The site on this HMA domain-containing protein from Pseudomonadota posed a mixed chemical problem. Its helix, strands and loops presented hydrophobic side chains among polar and charged ones, so a binder had to cover greasy surface without stranding polar groups. The binder was a nanobody, numbered here sequentially along its chain. All structures and outcomes were computer predictions, and none was measured.

Target sequence: MKIEILDIAGPITAEAAEAAGARLKALQGVQHVSFFDAPASLHARLEDIAPTRAELVAVLEQAGVRVEAPRHPHASGSCCGGCGS

Starting nanobody: EVQLVESGGGLVQPGGSLRLSCAASGSISSYYNLAWYRQAPGKGRELVAGIYSDGFIVYADSVKGRFTISRDNAKNTLYLQMNSLRPEDTAVYYCAFARRVGSPFYYRNYWGQGTLVTVSS

Modelled complex:
Amino acid sequence: MKIEILDIAGPITAEAAEAAGARLKALQGVQHVSFFDAPASLHARLEDIAPTRAELVAVLEQAGVRVEAPRHPHASGSCCGGCGS
Amino acid sequence: EVQLVESGGGLVQPGGSLRLSCAASGSISSYYNLAWYRQAPGKGRELVAGIYSDGFIVYADSVKGRFTISRDNAKNTLYLQMNSLRPEDTAVYYCAFARRVGSPFYYRNYWGQGTLVTVSS
């Protein structure tokens, strides 16, 4: 068993936590879900075979909960004037 | 409303040790999560260590092997033993106790006022 801790961008309401929590709890391998207020975060208790961090983030964003990017000292801009993006 | 009072902070040299205490005005066994956070100047408050109600413990990667969280339910006190302190550990340390409020997945942190730890030569 392991715990994933995700930092959440901005405040989360009890209603958002309930909706997102229900979706996460329904995934195979998710044993416990806890949303904490300030600083806003998710603590997920996972079985050995469980959703990846990326899968957890995707479910959160579908429920309207934005996950804060890991702290990063550099902003990496996609800047290509006229390349194929 | 629970009242939390941190103590044990101070000035210490690099490599030194401090033990922080967080005394609660009520039973700590009623909380889902008991944790220490810290906030360095100009930075956000970050989780250092936590104990869940079932005894599971988490640490921030930056403190693993150096810090030990523990609790004494009879004394309603949470502890943080900090060893091998580094200048980067300088921060105000806060205890936080969380319990569920209003929703099956939503927990509120209740905070102390903080205790300052300065690691400097």
């Amino acid at each position: 068993m392991k715990i994933e801790i995700l930092d959440i961008a901005g405040p989360i309401t009890a209603e958002a936590a309930e909706a997102a929590g229900a979706r996460l709890k329904a995934l195979q391998g998710v044993q416990h879900v806890s949303f904490f207020d300030a600083p806003a975060s998710l603590h997920a208790r996972l079985e050995d075979i469980a959703p990846t961090r990326a899968e957890l983030v995707a479910v959160l964003e579908q429920a309207g909960v934005r996950v804060e990017a890991p702290r990063h000292p550099h902003a990496s801009g996609s800047c290509c004037g006229g390349c194929g993006s | 409303e629970v009242q939390l009072v941190e103590s044990g902070g101070g000035l210490v040299q690099p490599g030194g040790s401090l033990r922080l205490s967080c005394a609660a005005s009520g039973s700590i066994s009623s909380y889902y999560n008991l944790a220490w956070y810290r906030q360095a100047p100009g930075k956000g408050r970050e989780l250092v260590a936590g104990i869940y109600s079932d005894g599971f413990i988490v640490y921030a990667d930056s403190v693993k092997g150096r810090f030990t969280i523990s609790r004494d339910n009879a004394k309603n006190t949470l502890y943080l033993q900090m060893n091998s302190l580094r200048p980067e550990d300088t921060a105000v340390y806060y205890c936080a106790f969380a319990r569920r409020v209003g929703s099956p997945f939503y927990y509120r942190n209740y905070w102390g006022q903080g205790t300052l730890v300065t690691v400097s030569s």

In the starting model, CDR3 lay against the target's helix and paired backbone to backbone with target Phe35 and Asp37. CDR1 and CDR2 covered the neighbouring strands. Each variant was made from the best design so far, called the working design, and compared with it.

With Ser30 to Arg in CDR1, predicted binding held steady. Neither side chain made lasting contact with the target, so the new charge apparently had nothing to act on. The working design stayed as it was.

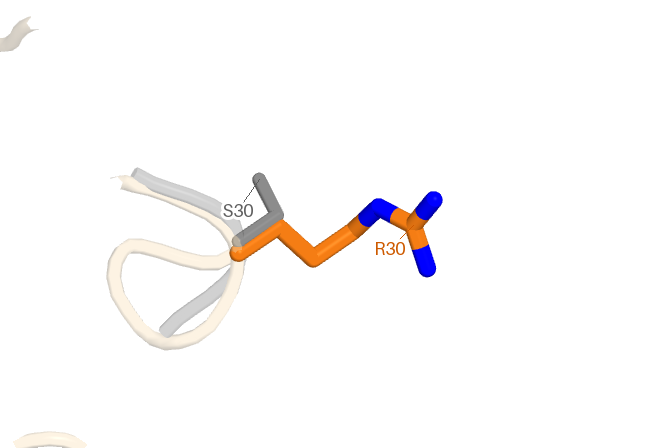
Ser30 to Arg, with no target residue near enough to draw; close-ups show the old side chain in gray, the new in orange and target residues in blue. The close-ups each come from a single predicted structure, whose polar contacts are dashed; the text follows the consensus of the predictions, so the two can differ.

For Tyr106 to Arg together with Tyr107 to Trp, both in CDR3, the computed verdict was detrimental. Trp107 kept the old contacts and added a hydrogen bond to target Ser34. Arg106 gave up packing against target Ile12 and Thr13 and formed a salt bridge with target Asp37, while binder Arg108 lost its own. The charge pair may simply have changed hands at the cost of packing, but the mutations' effects could not be separated. Both were dropped.

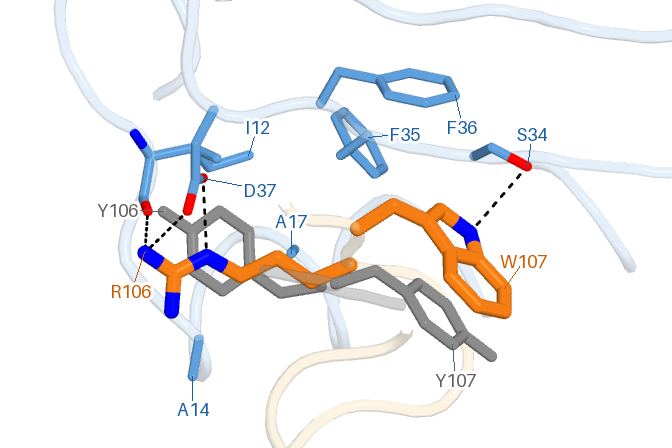
Tyr106 to Arg and Tyr107 to Trp, near target Ile12, Ser34, Phe36 and Asp37.

With Pro104 to Thr in CDR3, the binder likely ranked alongside the working design. Proline had rested against target Glu18, and threonine found no stable partner, suggesting that this contact was worth little. Proline was retained.

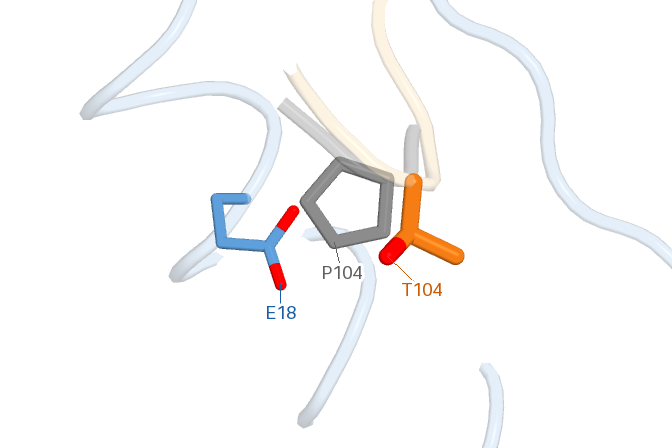
Pro104 to Thr, beside target Glu18.

Ser103 to Tyr, also in CDR3, was expected to improve binding. Serine had touched only target Ala14, whereas the larger ring reached Glu18 too. The pose adjusted: the backbones of binder Phe105 and Tyr106 gained hydrogen bonds to target Glu18, and binder Tyr107 gained one to target His32, although bonds to target Ser34 and Ile12 were lost. Better seating against the helix was a plausible explanation. This variant became the working design.

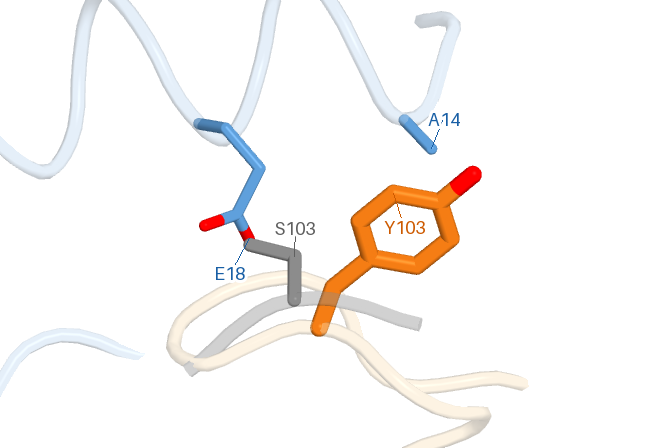
Ser103 to Tyr, with the old binder laid onto the new pose, beside target Ala14 and Glu18.

The bottom line on Val58 to Glu in CDR2 was poorer predicted binding. Valine had grazed target Ile5, and glutamate only brushed Ile3 and Ile5. A carboxylate beside these hydrophobic residues probably gave up some hydration without finding a partner. Valine stayed.

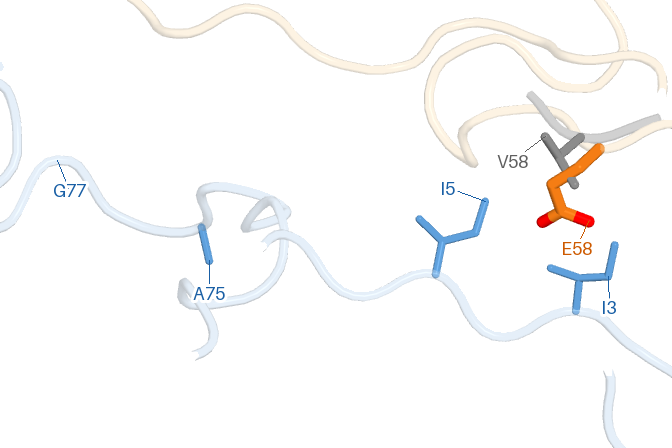
Val58 to Glu, near target Ile3 and Ile5.

With Asn33 to Phe in CDR1, modelled binding improved. Asparagine had contacted target Phe36, while phenylalanine lay against both Phe36 and His43. An aromatic ring seemed to suit this pair of rings well, even though several CDR3 contacts with target Glu18 disappeared. Phe33 joined Tyr103 in the working design.

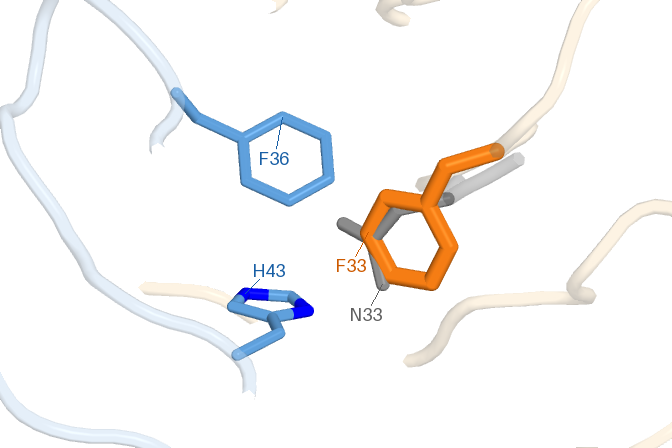
Asn33 to Phe, beside target Phe36 and His43.

For Tyr106 to Val with Arg108 to Tyr, the predicted verdict was severely detrimental. Tyr106 had spanned target Ile12, Thr13, Ala14, Ala17 and Asp37, but the short valine reached only Ala14 and Glu18. Tyr108 still touched target Asp37 but could not replace the salt bridge. Either loss could have contributed, and neither mutation was kept.

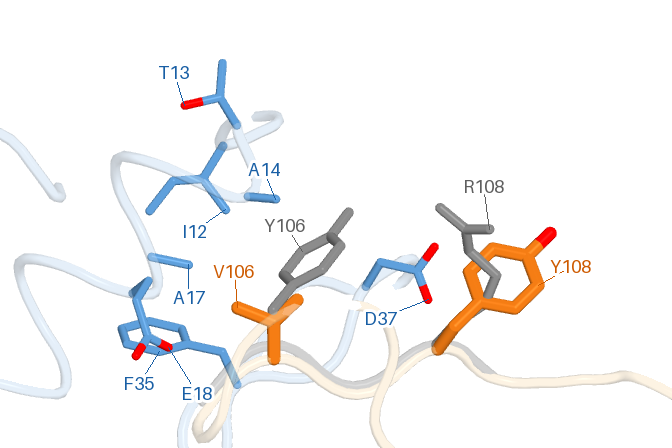
Tyr106 to Val and Arg108 to Tyr, near target Ile12, Ala14, Glu18 and Asp37.

With Tyr107 to Ser, the binder likely ranked far below the working design. Tyrosine had hydrogen bonded to target His32 and covered His32, Ser34 and Phe36. Serine kept only the Phe36 contact and the backbone bond to target Phe35, losing the one to Asp37. The ring therefore seemed both to cover the strand and to support the backbone pairing. It was retained.

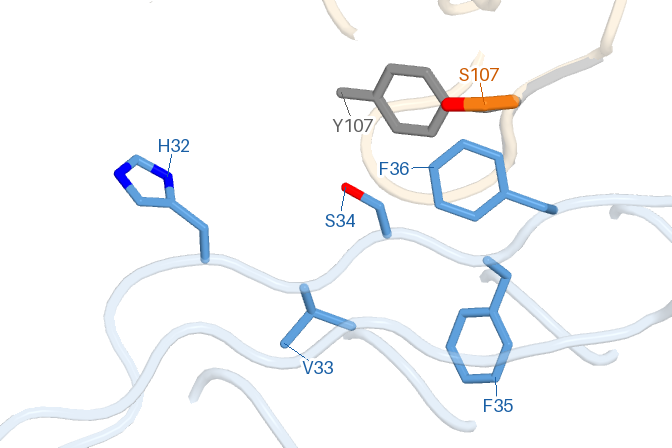
Tyr107 to Ser, along target His32 through Phe36.

Phe33 to Asp with Pro104 to Glu was expected to weaken binding greatly. Asp33 only skimmed target Ser34 and Phe36, abandoning the ring's packing on Phe36 and His43. Glu104 made a backbone hydrogen bond to target Glu18 but brought like charges close together. Lost packing and repulsion were both plausible causes, and the pair was discarded.

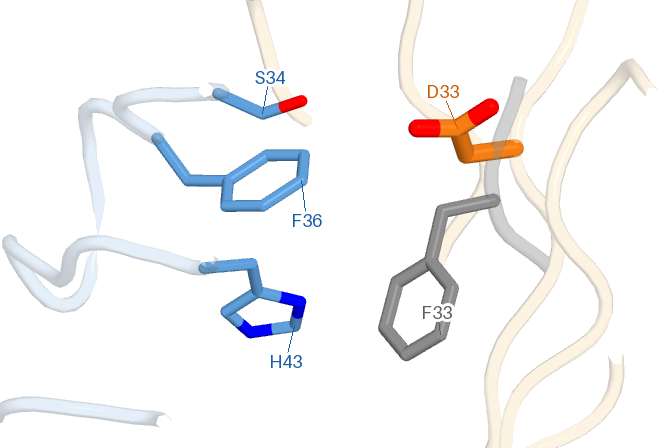
Phe33 to Asp, near target Ser34, Phe36 and His43.

The bottom line on binder Tyr32 to Thr in CDR1 was weaker computed binding. Tyrosine had hydrogen bonded to target His32 and leaned on His32 and Phe36. Threonine, apparently too short, held no contact, and renewed CDR3 contacts with target Glu18 did not compensate. Tyrosine stayed.

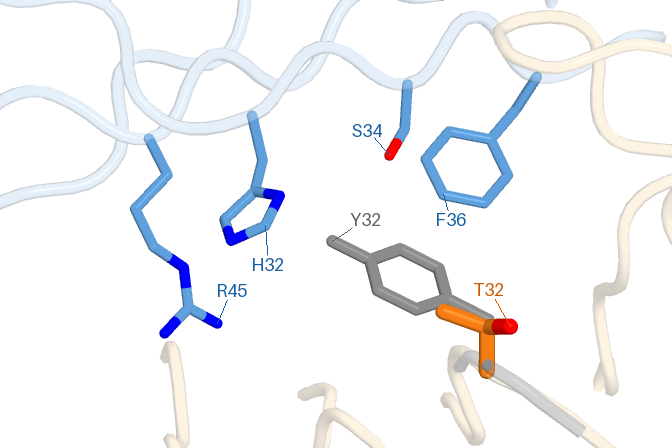
Binder Tyr32 to Thr, near target His32, Ser34 and Phe36.

With Phe33 to Ile plus Tyr52 to Phe in CDR2, predicted binding weakened sharply. Ile33 kept target Phe36 but lost His43. Phe52 packed against target Ile3 and Arg45 but lacked the hydroxyl that had bonded to His43. Binder Asn109 also lost its bonds to target Asp37 and Ala38. Removing both partners of the histidine may have been costly, though neither mutation could be blamed individually. Both were dropped.

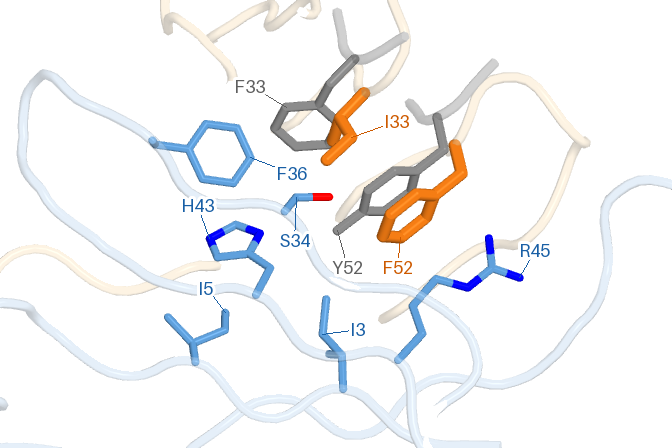
Phe33 to Ile and Tyr52 to Phe, near target Ile3, Phe36, His43 and Arg45.

For Tyr52 to Ile alone, the modelled verdict was detrimental. Isoleucine preserved the packing on target Ile3 but lost the hydrogen bond to His43, with no other contacts changing. This pointed to a role for the hydroxyl, although the ring's shape may also have mattered. Tyr52 remained.

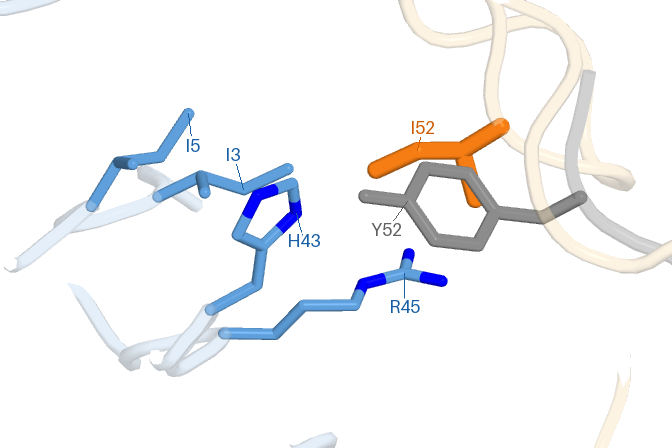
Tyr52 to Ile, near target Ile3 and His43.

With Tyr107 to Arg, the binder likely ranked below the working design. Arginine kept both backbone bonds and the contact with target Phe36, but lost His32 and Ser34. The penalty was smaller than with serine, perhaps because a long side chain could still support the backbone pairing. The working design was unchanged.

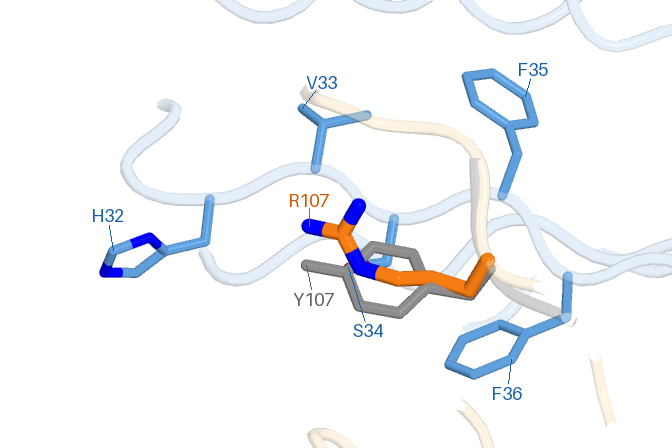
Tyr107 to Arg, along target His32 through Phe36.

Tyr106 to Asn was expected to weaken binding. Asparagine formed hydrogen bonds with target Glu18, but of the ring's packing partners it kept only Ala14. The polar bonds apparently could not repay the lost coverage, and the mutation was set aside.

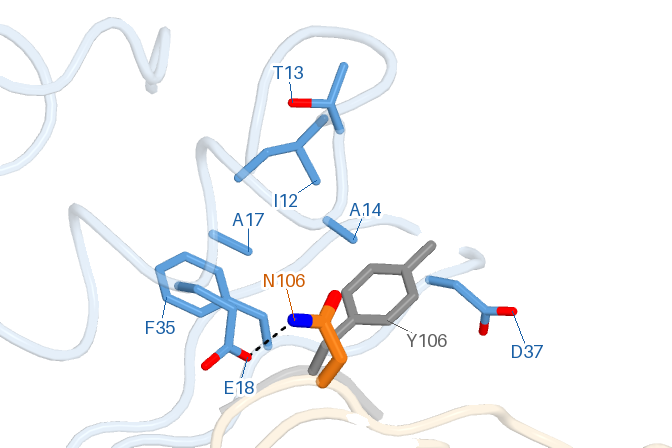
Tyr106 to Asn, near target Ile12, Ala14, Glu18 and Asp37.

The bottom line on Tyr106 to Lys was poorer predicted binding. Lysine hydrogen bonded to the backbone of target Ile12 but reproduced none of the ring's packing, and binder Arg108 lost its salt bridge to target Asp37. A flexible cation seemed a poor substitute for a flat ring, so tyrosine stayed.

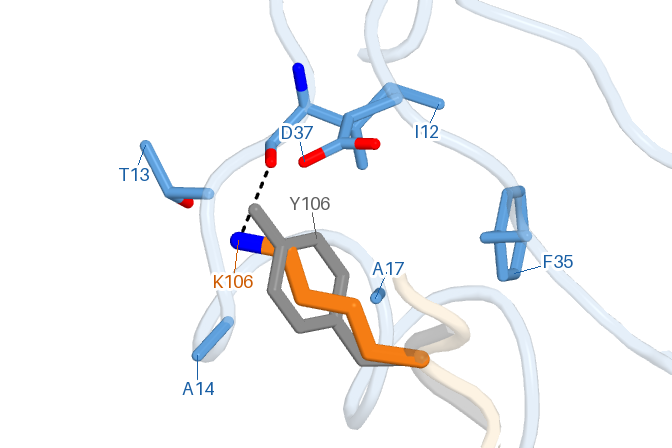
Tyr106 to Lys, near target Ile12, Ala14, Ala17 and Asp37.

With Asp54 to Trp in CDR2, computed binding held steady. A salt bridge to target Arg45 gave way to packing against Ile3 and Arg45, plausibly an even trade. Aspartate was retained.

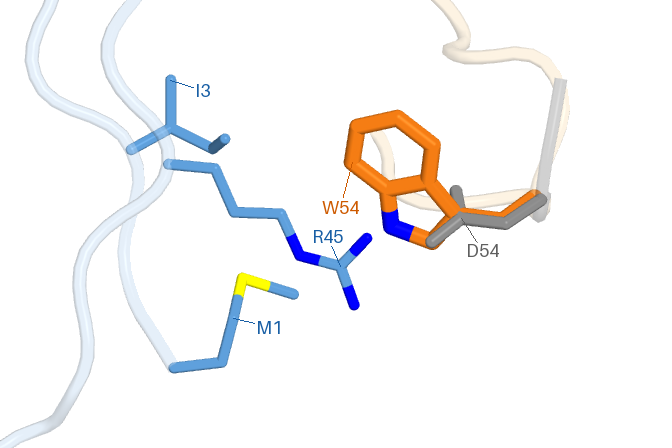
Asp54 to Trp, near target Met1, Ile3 and Arg45.

For Tyr106 to Trp, the predicted verdict was detrimental. Tryptophan kept all of tyrosine's packing partners and added target Phe35, so the contacts did not explain the result. The larger ring may have fitted less comfortably. It was not carried forward.

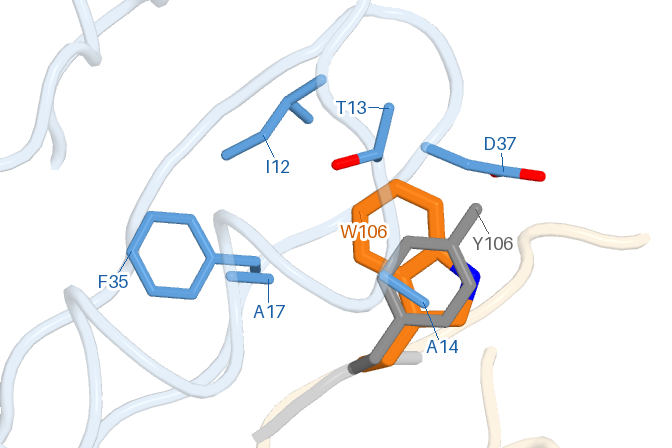
Tyr106 to Trp, near target Ile12, Ala17, Phe35 and Asp37.

With Pro104 to Asn and Arg108 to His, the binder likely ranked above the working design. Asn104 replaced packing on target Glu18 with a backbone hydrogen bond, which proline cannot donate, and the backbones of binder Tyr103 and Phe105 also bonded to Glu18. His108 stayed against target Asp37, exchanging the salt bridge for a hydrogen bond. The loop may have settled better around both acids, but neither mutation was tested alone. Both were kept.

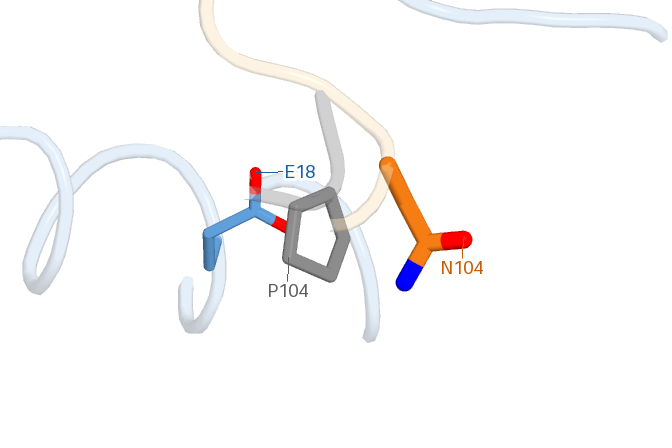
Pro104 to Asn, beside target Glu18.

That variant was the best overall, carrying Asn33 to Phe, Ser103 to Tyr, Pro104 to Asn and Arg108 to His. It was predicted to bind far better than the starting nanobody, with a confidently modelled interface.

Final nanobody: EVQLVESGGGLVQPGGSLRLSCAASGSISSYYFLAWYRQAPGKGRELVAGIYSDGFIVYADSVKGRFTISRDNAKNTLYLQMNSLRPEDTAVYYCAFARRVGYNFYYHNYWGQGTLVTVSS

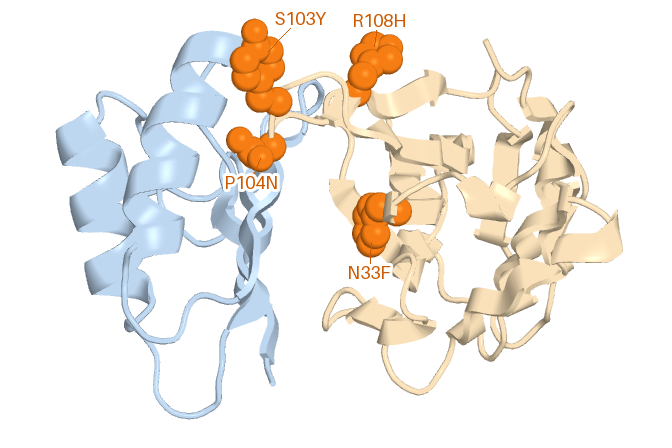
The final complex, with the target in pale blue, the binder in pale orange and side chains that differ from the start as orange spheres.

Overall, the predictions favored aromatic side chains of the right size, arranged around CDR3's backbone pairing with target Phe35 and Asp37. On the helix side, they favored tyrosine at binder position 103, near target Ala14 and Glu18, and at 106, spanning target Ile12, Thr13, Ala14 and Ala17. Binder Phe105 also made broad contact there, though it was never varied. Across the strands, they favored binder Tyr32 and Tyr107 over target His32, Ser34 and Phe36, binder Phe33 against target Phe36 and His43, and binder Tyr52 with its hydroxyl on that histidine. Binder Asn104 and His108 were favored as a pair, offering hydrogen bonds to target Glu18 and Asp37, while positions 30 and 54 tolerated the substitutions tried.

The changes to avoid, by these predictions, were replacing those rings with small, aliphatic or charged side chains, enlarging binder Tyr106 to tryptophan, and placing an acid beside target Ile3 and Ile5.